# Reading the Interface Between a Minibinder and a Putative Nuclease

The surface this binder covers is a patchwork: a nonpolar stretch of helix, neighboring strands, and a loop, with charged side chains around the rim. It belongs to a putative pre-16S rRNA nuclease from Candidatus Falkowbacteria. The binder has 64 residues, forming two helices joined by a loop.

Target sequence: MTDKSNKIIKLIGIDWGEKRLGVALADSEVGLATPFVVAKNLSEMLKIIKNEEIDIIVLGEPQKMRGKTSDINPKFKEFERLLTAKTTLPIELIDERLSSKNADALIGGKKTKAPRDAIAAMIILQTYLDQKYVRDL

Starting binder: SKEKKKKLKRKIKRLRMALRRIIRFFEENGFDDDDDEEDLYELRLFFFRLIQKLRKTIKRFFSA

Folding the sequences together gives this model.
Amino acid sequence: MTDKSNKIIKLIGIDWGEKRLGVALADSEVGLATPFVVAKNLSEMLKIIKNEEIDIIVLGEPQKMRGKTSDINPKFKEFERLLTAKTTLPIELIDERLSSKNADALIGGKKTKAPRDAIAAMIILQTYLDQKYVRDL
Amino acid sequence: SKEKKKKLKRKIKRLRMALRRIIRFFEENGFDDDDDEEDLYELRLFFFRLIQKLRKTIKRFFSA
Repeated sequence: MTDKSNKIIKLIGIDWGEKRLGVALADSEVGLATPFVVAKNLSEMLKIIKNEEIDIIVLGEPQKMRGKTSDINPKFKEFERLLTAKTTLPIELIDERLSSKNADALIGGKKTKAPRDAIAAMIILQTYLDQKYVRDL
Repeated sequence: SKEKKKKLKRKIKRLRMALRRIIRFFEENGFDDDDDEEDLYELRLFFFRLIQKLRKTIKRFFSA
């Protein structure tokens, strides 16, 4: 995200879950993510991507077990496959272990509230922004 | 320069849009005092960062 192009780059952050998709938004001018909504499914998310004129999709990849090469959740891989088939936009993956959130939210205790999903998406998207554009702040 | 000032004005507009979005999220979701303290802390932190960035950008606009 730079001043050189004069174009505002718009980004969407996605916290994938089996039942819901947390959504956050950001752009190259602000450089800070905000929670937006929780989408029910891929179809709703694709409408958001179109309506908000998104340029880059940032997708959180589920946390892997420490010290073990394990398969990614098959349902996540299917979601990623469907998303890739439905869009030509760049999809950037963020390892959710880089998030400041504790694993308890991902392990699925009682914390299944919809607002948490959008806040998680905000953290995922901000992690990407901090890696990519730190000096532009 | 006029170009710098124009870009700062655009940034101010987008910062205000982001602030409205986070405020709307607070209003629409109604956090419980018991269960959401960590999430609420993160959201408040981001709100504060947006406010500080807006303030800084406005100062730069009037200094440009």

Every structure and binding effect here is computed, not measured. Each variant mutates the reference, meaning the best binder so far, and is compared with it.

## Arg21 to Gln, Asp35 to Val, Phe46 to Tyr, Leu50 to Thr

The binder's Arg21 lies against the target's Leu25 and Phe36 and hydrogen-bonds to Thr34. Its Asp35 pairs with target Lys110, Phe46 covers target Met122, Ile123 and Gln126, and Leu50 meets target Leu32. How do these mutations change affinity?

Prediction: They probably lower it sharply. No reliable bound arrangement emerges, and the blame cannot be divided among them.

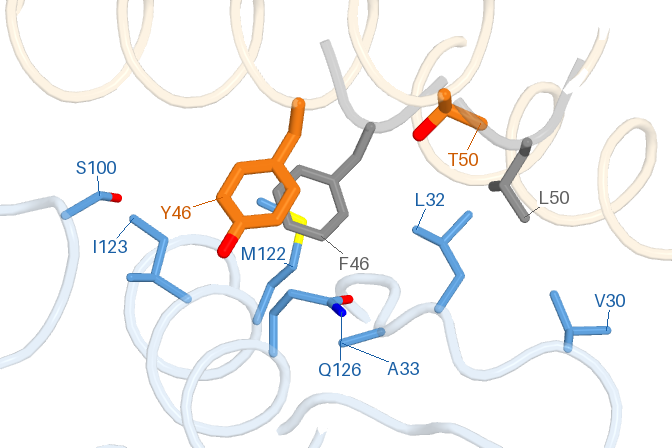
Phe46 to Tyr and Leu50 to Thr near target Leu32, Met122, Ile123 and Gln126, with old side chains gray, new ones orange and target residues blue. These views use one predicted model apiece and draw its polar contacts as dashes; the text counts only contacts that most of the models share.

## Glu38 to Ile

Glu38, in the binder's second helix, only grazes the target's Lys101 and Asn102. Is the effect of Ile on affinity positive, negative, or null?

Prediction: Strongly negative. The binder can no longer be placed with confidence. Such faint contacts do not explain so large a loss.

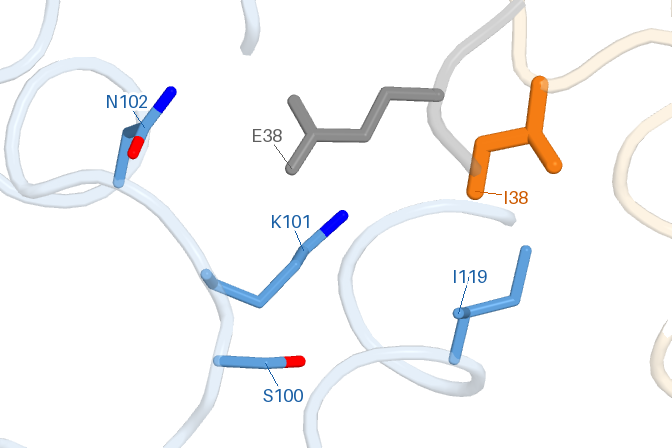
Glu38 to Ile, overlaid on the reference pose, near target Lys101 and Asn102.

## Lys11 to Tyr, Asp32 to Tyr, Arg49 to Leu, Lys53 to Phe

The binder's Lys11 rests against target Glu29, and its Asp32 pairs with target Lys113. Arg49 touches target Leu32, while Lys53 hydrogen-bonds to the backbone of target Val30. Could these mutations weaken the interaction?

Prediction: Yes, they likely weaken it greatly. The binder shifts. Tyr11 adds target Val30 and Leu137, Leu49 moves to target Ala103, and Phe53 meets target Gly31 and Leu32, but Tyr32 finds no lasting partner. The new contacts apparently cannot repay what is disturbed.

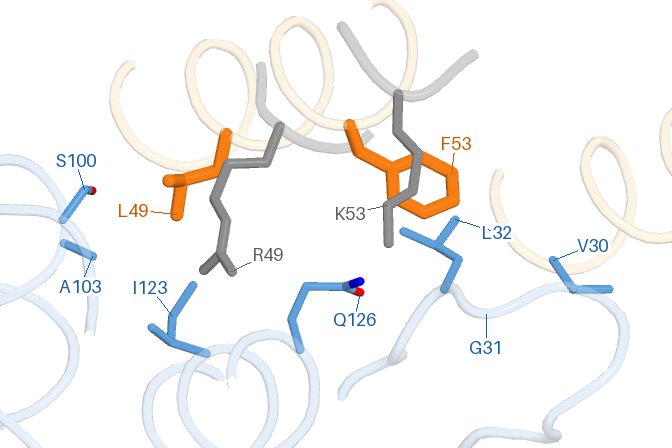
Lys53 to Phe and Arg49 to Leu near target Gly31, Leu32 and Ala103, with the reference overlaid on the new pose.

## Phe25 to Tyr

Phe25, in the binder's first helix, nestles among the target's Pro35, Pro115, Ala118 and Ile119. Does Tyr improve binding, or is it a liability?

Prediction: It's a serious liability. The binder moves, and the ring keeps Pro35 and Ala118 but loses Pro115 and Ile119. This nonpolar pocket probably has neither room nor a partner for a hydroxyl.

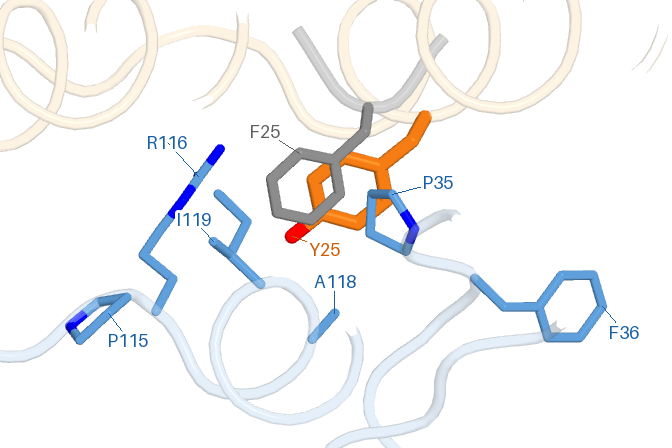
Phe25 to Tyr among target Pro35, Pro115, Ala118 and Ile119.

## Ile51 to Gln

Ile51, in the binder's second helix, has no persistent contact with the target. How does Gln change affinity?

Prediction: It probably raises it, and this variant becomes the reference. Gln51 also stays clear of the target, and binder Lys7 loses its hydrogen bond to target Asn6. The contacts leave the gain unexplained.

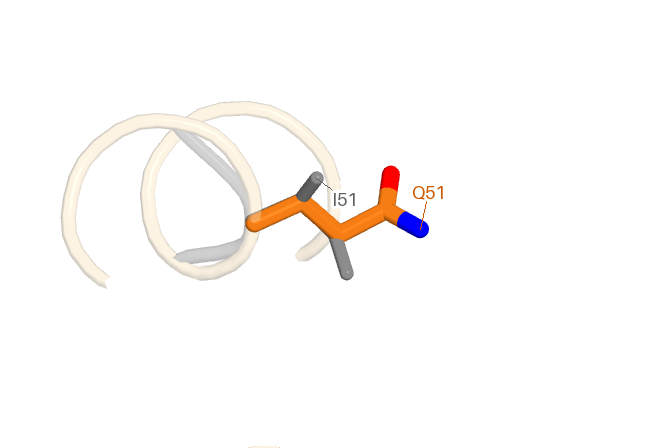
Ile51 to Gln, with no target residue near enough to draw.

## Arg10 to His, Lys11 to Gly, Arg14 to Phe, Phe31 to Tyr

The binder's Arg10 and Arg14 form salt bridges with the target's Glu29 and Asp27, respectively, and both touch its Ile8. Lys11 also meets Glu29, while Phe31, in the binder's loop, covers target Pro115 and Ile119. Is the combined effect positive, negative, or null?

Prediction: Strongly negative, with no dependable complex. Stripping positive charge from opposite an acidic patch is a plausible cause, though glycine may also loosen the helix.

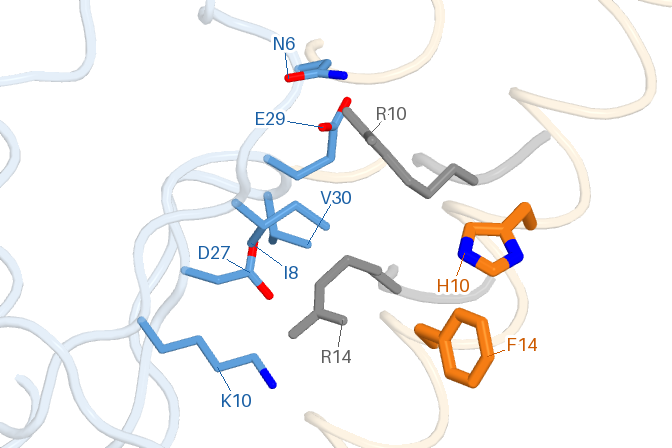
Arg14 to Phe and Arg10 to His, overlaid on the reference pose, near target Ile8, Asp27 and Glu29.

## Leu50 to His

The binder's Leu50 makes a nonpolar contact with the target's Leu32. Could His weaken the interaction?

Prediction: Yes, it likely weakens it substantially. His50 keeps Leu32 and reaches target Thr34, while binder Arg21 loses its hydrogen bond to Thr34 and its contact with target Leu25. The polar ring may suit Leu32 poorly and unsettle the arginine.

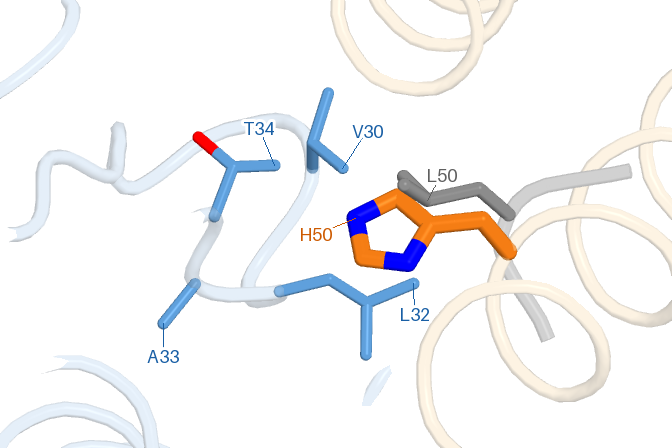
Leu50 to His beside target Leu32 and Thr34.

## Asp32 to Thr, Leu43 to Phe, Arg49 to Ser, Leu50 to Ile

The binder's Asp32 pairs with target Lys113, its Leu43 touches target Pro35, and its Arg49 and Leu50 share target Leu32. Do these mutations improve binding, or are they a liability?

Prediction: They're a major liability. The binder's position becomes uncertain. Crowding at Pro35, a missing salt bridge and thinner coverage of Leu32 could each contribute.

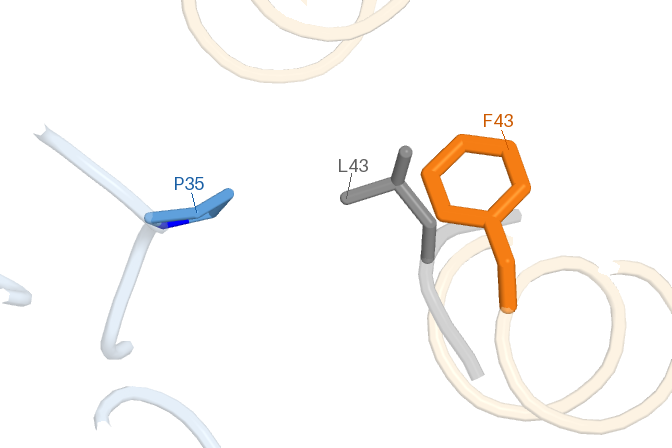
Leu43 to Phe beside target Pro35.

## Leu15 to Ile, Glu37 to Thr, Glu42 to Ile, Lys59 to Ala

The binder's Leu15 touches target Val30, and its Glu42 lies against target Ile123. Glu37 and Lys59 have no regular partners on the target. How do these mutations change affinity?

Prediction: They probably raise it, and all four join the reference. Ile15 keeps Val30, Ile42 spans target Ile119 and Ile123, and Thr37 and Ala59 remain unengaged. Binder Lys53 trades its hydrogen bond for packing against target Val30 and Leu32. Replacing a charge on a greasy helix face makes chemical sense, but no variant isolates Ile42.

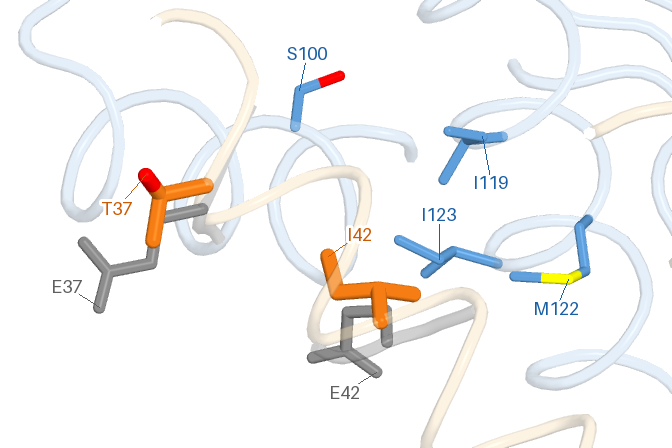
Glu42 to Ile and Glu37 to Thr, shown with target Ile119, Met122 and Ile123.

## Leu19 to Ile

Leu19, in the binder's first helix, does not consistently reach the target. Is the effect of Ile positive, negative, or null?

Prediction: Essentially null, so the reference keeps Leu19. Ile19 makes no lasting contact either. A few contacts elsewhere rearrange, but a similar side chain off the interface seems to matter little.

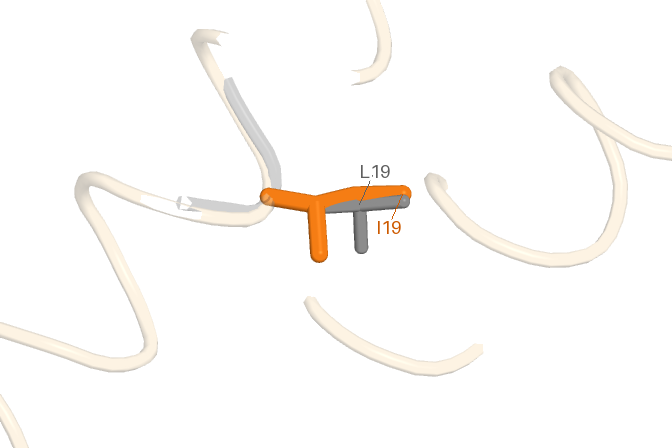
Leu19 to Ile, with no target residue within drawing range.

## Arg21 to Trp

The binder's Arg21 stretches across the target's Leu25, Thr34 and Phe36, hydrogen-bonding to Thr34. Could Trp weaken the interaction?

Prediction: Yes, it likely weakens it severely. No trustworthy binding mode remains. Arginine offers a long, flexible stem and a hydrogen-bonding tip, which a rigid double ring probably cannot imitate here.

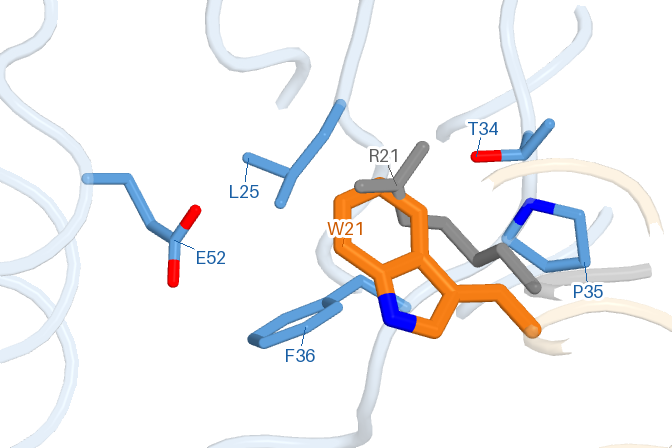
Arg21 to Trp near target Leu25, Thr34 and Phe36.

## Lys7 to Arg

Lys7, early in the binder's first helix, just brushes the target's Asn6 and Glu29. Does Arg improve binding, or is it a liability?

Prediction: Neither; it's about neutral, and Lys7 stays. Arg7 hydrogen-bonds to target Ser5, but a bond at the rim, competing with water, may be worth little.

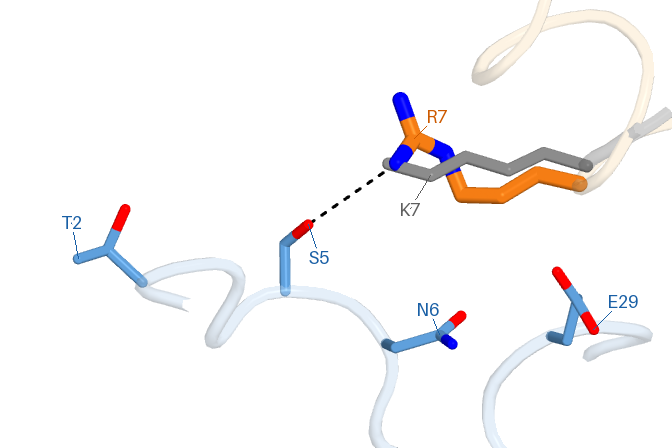
Lys7 to Arg near target Ser5, Asn6 and Glu29.

## Arg21 to Lys, Phe46 to Asp, Arg49 to Ala, Lys53 to Pro

The binder's Arg21 holds the target strands at Leu25, Thr34 and Phe36, and Phe46 covers target Met122 and Gln126. Arg49 and Lys53 flank target Leu32, with Lys53 also touching Val30. How do these mutations change affinity?

Prediction: They probably lower it drastically, leaving no convincing complex. Proline tends to break helices, and aspartate is a poor partner for methionine, so this result says little about Lys21 alone.

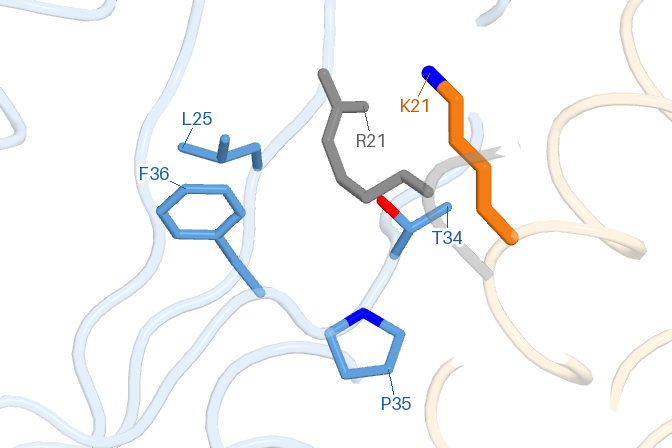
Arg21 to Lys near target Leu25, Thr34 and Phe36.

## Lys11 to Leu

The binder's Lys11 lies alongside the target's Glu29. Is the effect of Leu positive, negative, or null?

Prediction: Negative. Leu11 keeps Glu29 and adds target Val30, while binder Lys53 lets go of target Leu32. Even without a salt bridge, a positive charge near this acidic patch may be worth more than extra packing.

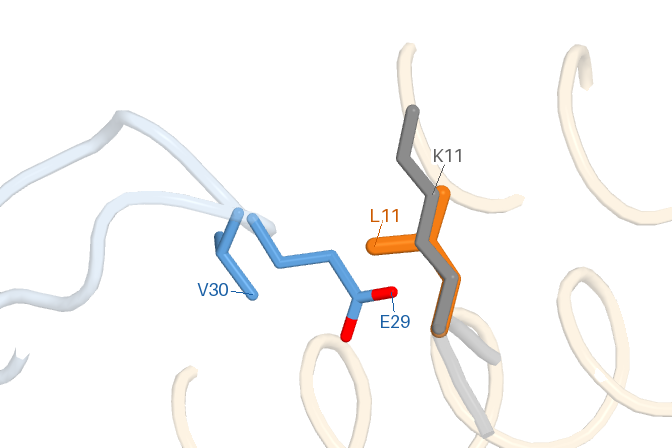
Lys11 to Leu beside target Glu29 and Val30.

## Arg10 to Leu, Arg21 to Gly, Asp35 to Asn, Phe46 to Asn

The binder's Arg10 pairs with target Glu29, and Arg21 lies over target Leu25, Thr34 and Phe36. Asp35 skims target Lys113, and Phe46 covers target Met122 and Gln126. Could these mutations weaken the interaction?

Prediction: Yes, they likely weaken it markedly. The binder shifts, with Leu10, Gly21 and Asn35 all disengaged. Asn46 hydrogen-bonds to target Gln126 and the Ala33 backbone, which apparently cannot offset the combined losses.

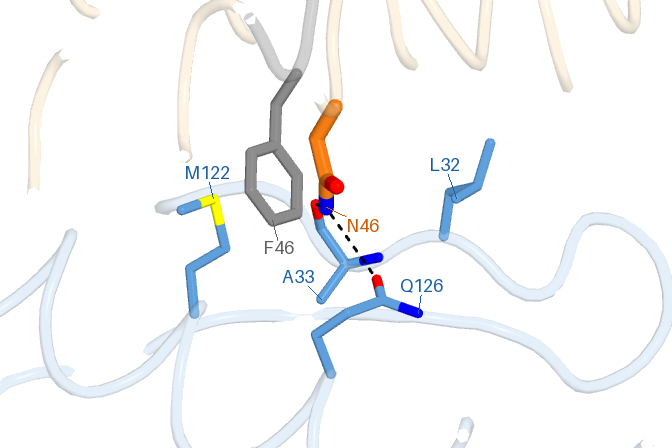
Phe46 to Asn near target Ala33, Met122 and Gln126.

## Arg21 to Gln, Ile22 to Leu, Phe25 to Ala, Leu50 to Ile

The binder's Arg21 and Ile22 both touch target Thr34, Phe25 fills the target pocket between Pro35 and Ile119, and Leu50 meets target Leu32. Do these mutations improve binding, or are they a liability?

Prediction: They're a liability. Gln21 keeps only Thr34, without the hydrogen bond. Leu22 and Ala25 touch Pro35, and Ile50 retains Leu32. The smaller side chains at 21 and 25 probably leave too much surface uncovered, though the binder's loop finds new contacts with target Lys113 and Arg116.

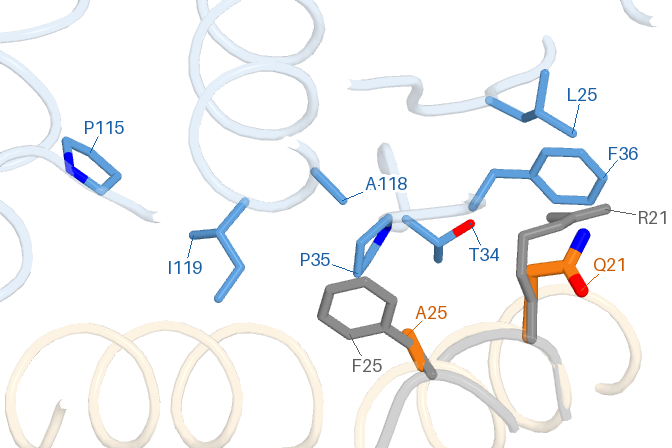
Arg21 to Gln and Phe25 to Ala near target Thr34, Pro35, Pro115 and Ile119.

## What This Target Wants

The best design carries Leu15 to Ile, Glu37 to Thr, Glu42 to Ile, Ile51 to Gln and Lys59 to Ala. It is predicted to bind far better than the start, with a confidently modelled interface.

Final binder: SKEKKKKLKRKIKRIRMALRRIIRFFEENGFDDDDDTEDLYILRLFFFRLQQKLRKTIARFFSA

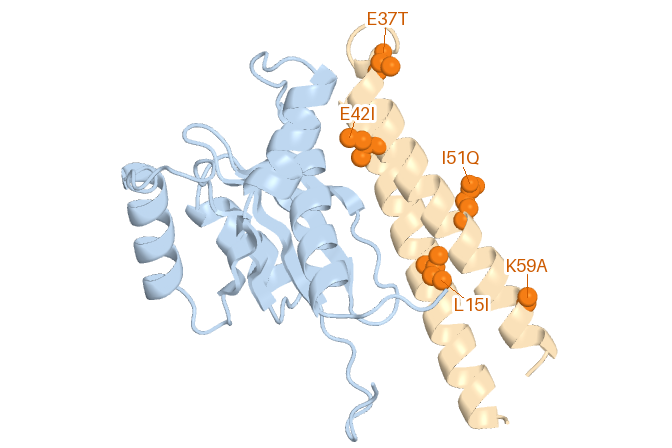
The final complex, with the target pale blue, the binder pale orange and side chains that differ from the start as orange spheres.

The predictions favor a nonpolar center. The binder's Phe25, Phe31, Ile42, Leu43 and Phe46 cover the target's Pro35 and its helix from Pro115 to Gln126, while Ile15 and Leu50 meet the target's Val30 and Leu32. On the target's strands, they favor binder Arg21, which packs and hydrogen-bonds at once.

At the rim they favor complementary charge: binder Arg10, Lys11 and Arg14 facing target Asp27 and Glu29, and binder Asp36 and Asp39 facing target Lys113 and Arg116. Many of these positions changed only in groups or not at all, so their individual worth is uncertain.

The clearest things to avoid, each predicted to hurt on its own, are Tyr at binder position 25, His at 50, Trp at 21, Leu at 11 and Ile at 38. A new contact is no guarantee of a predicted gain, and a residue that makes little or no contact can still matter.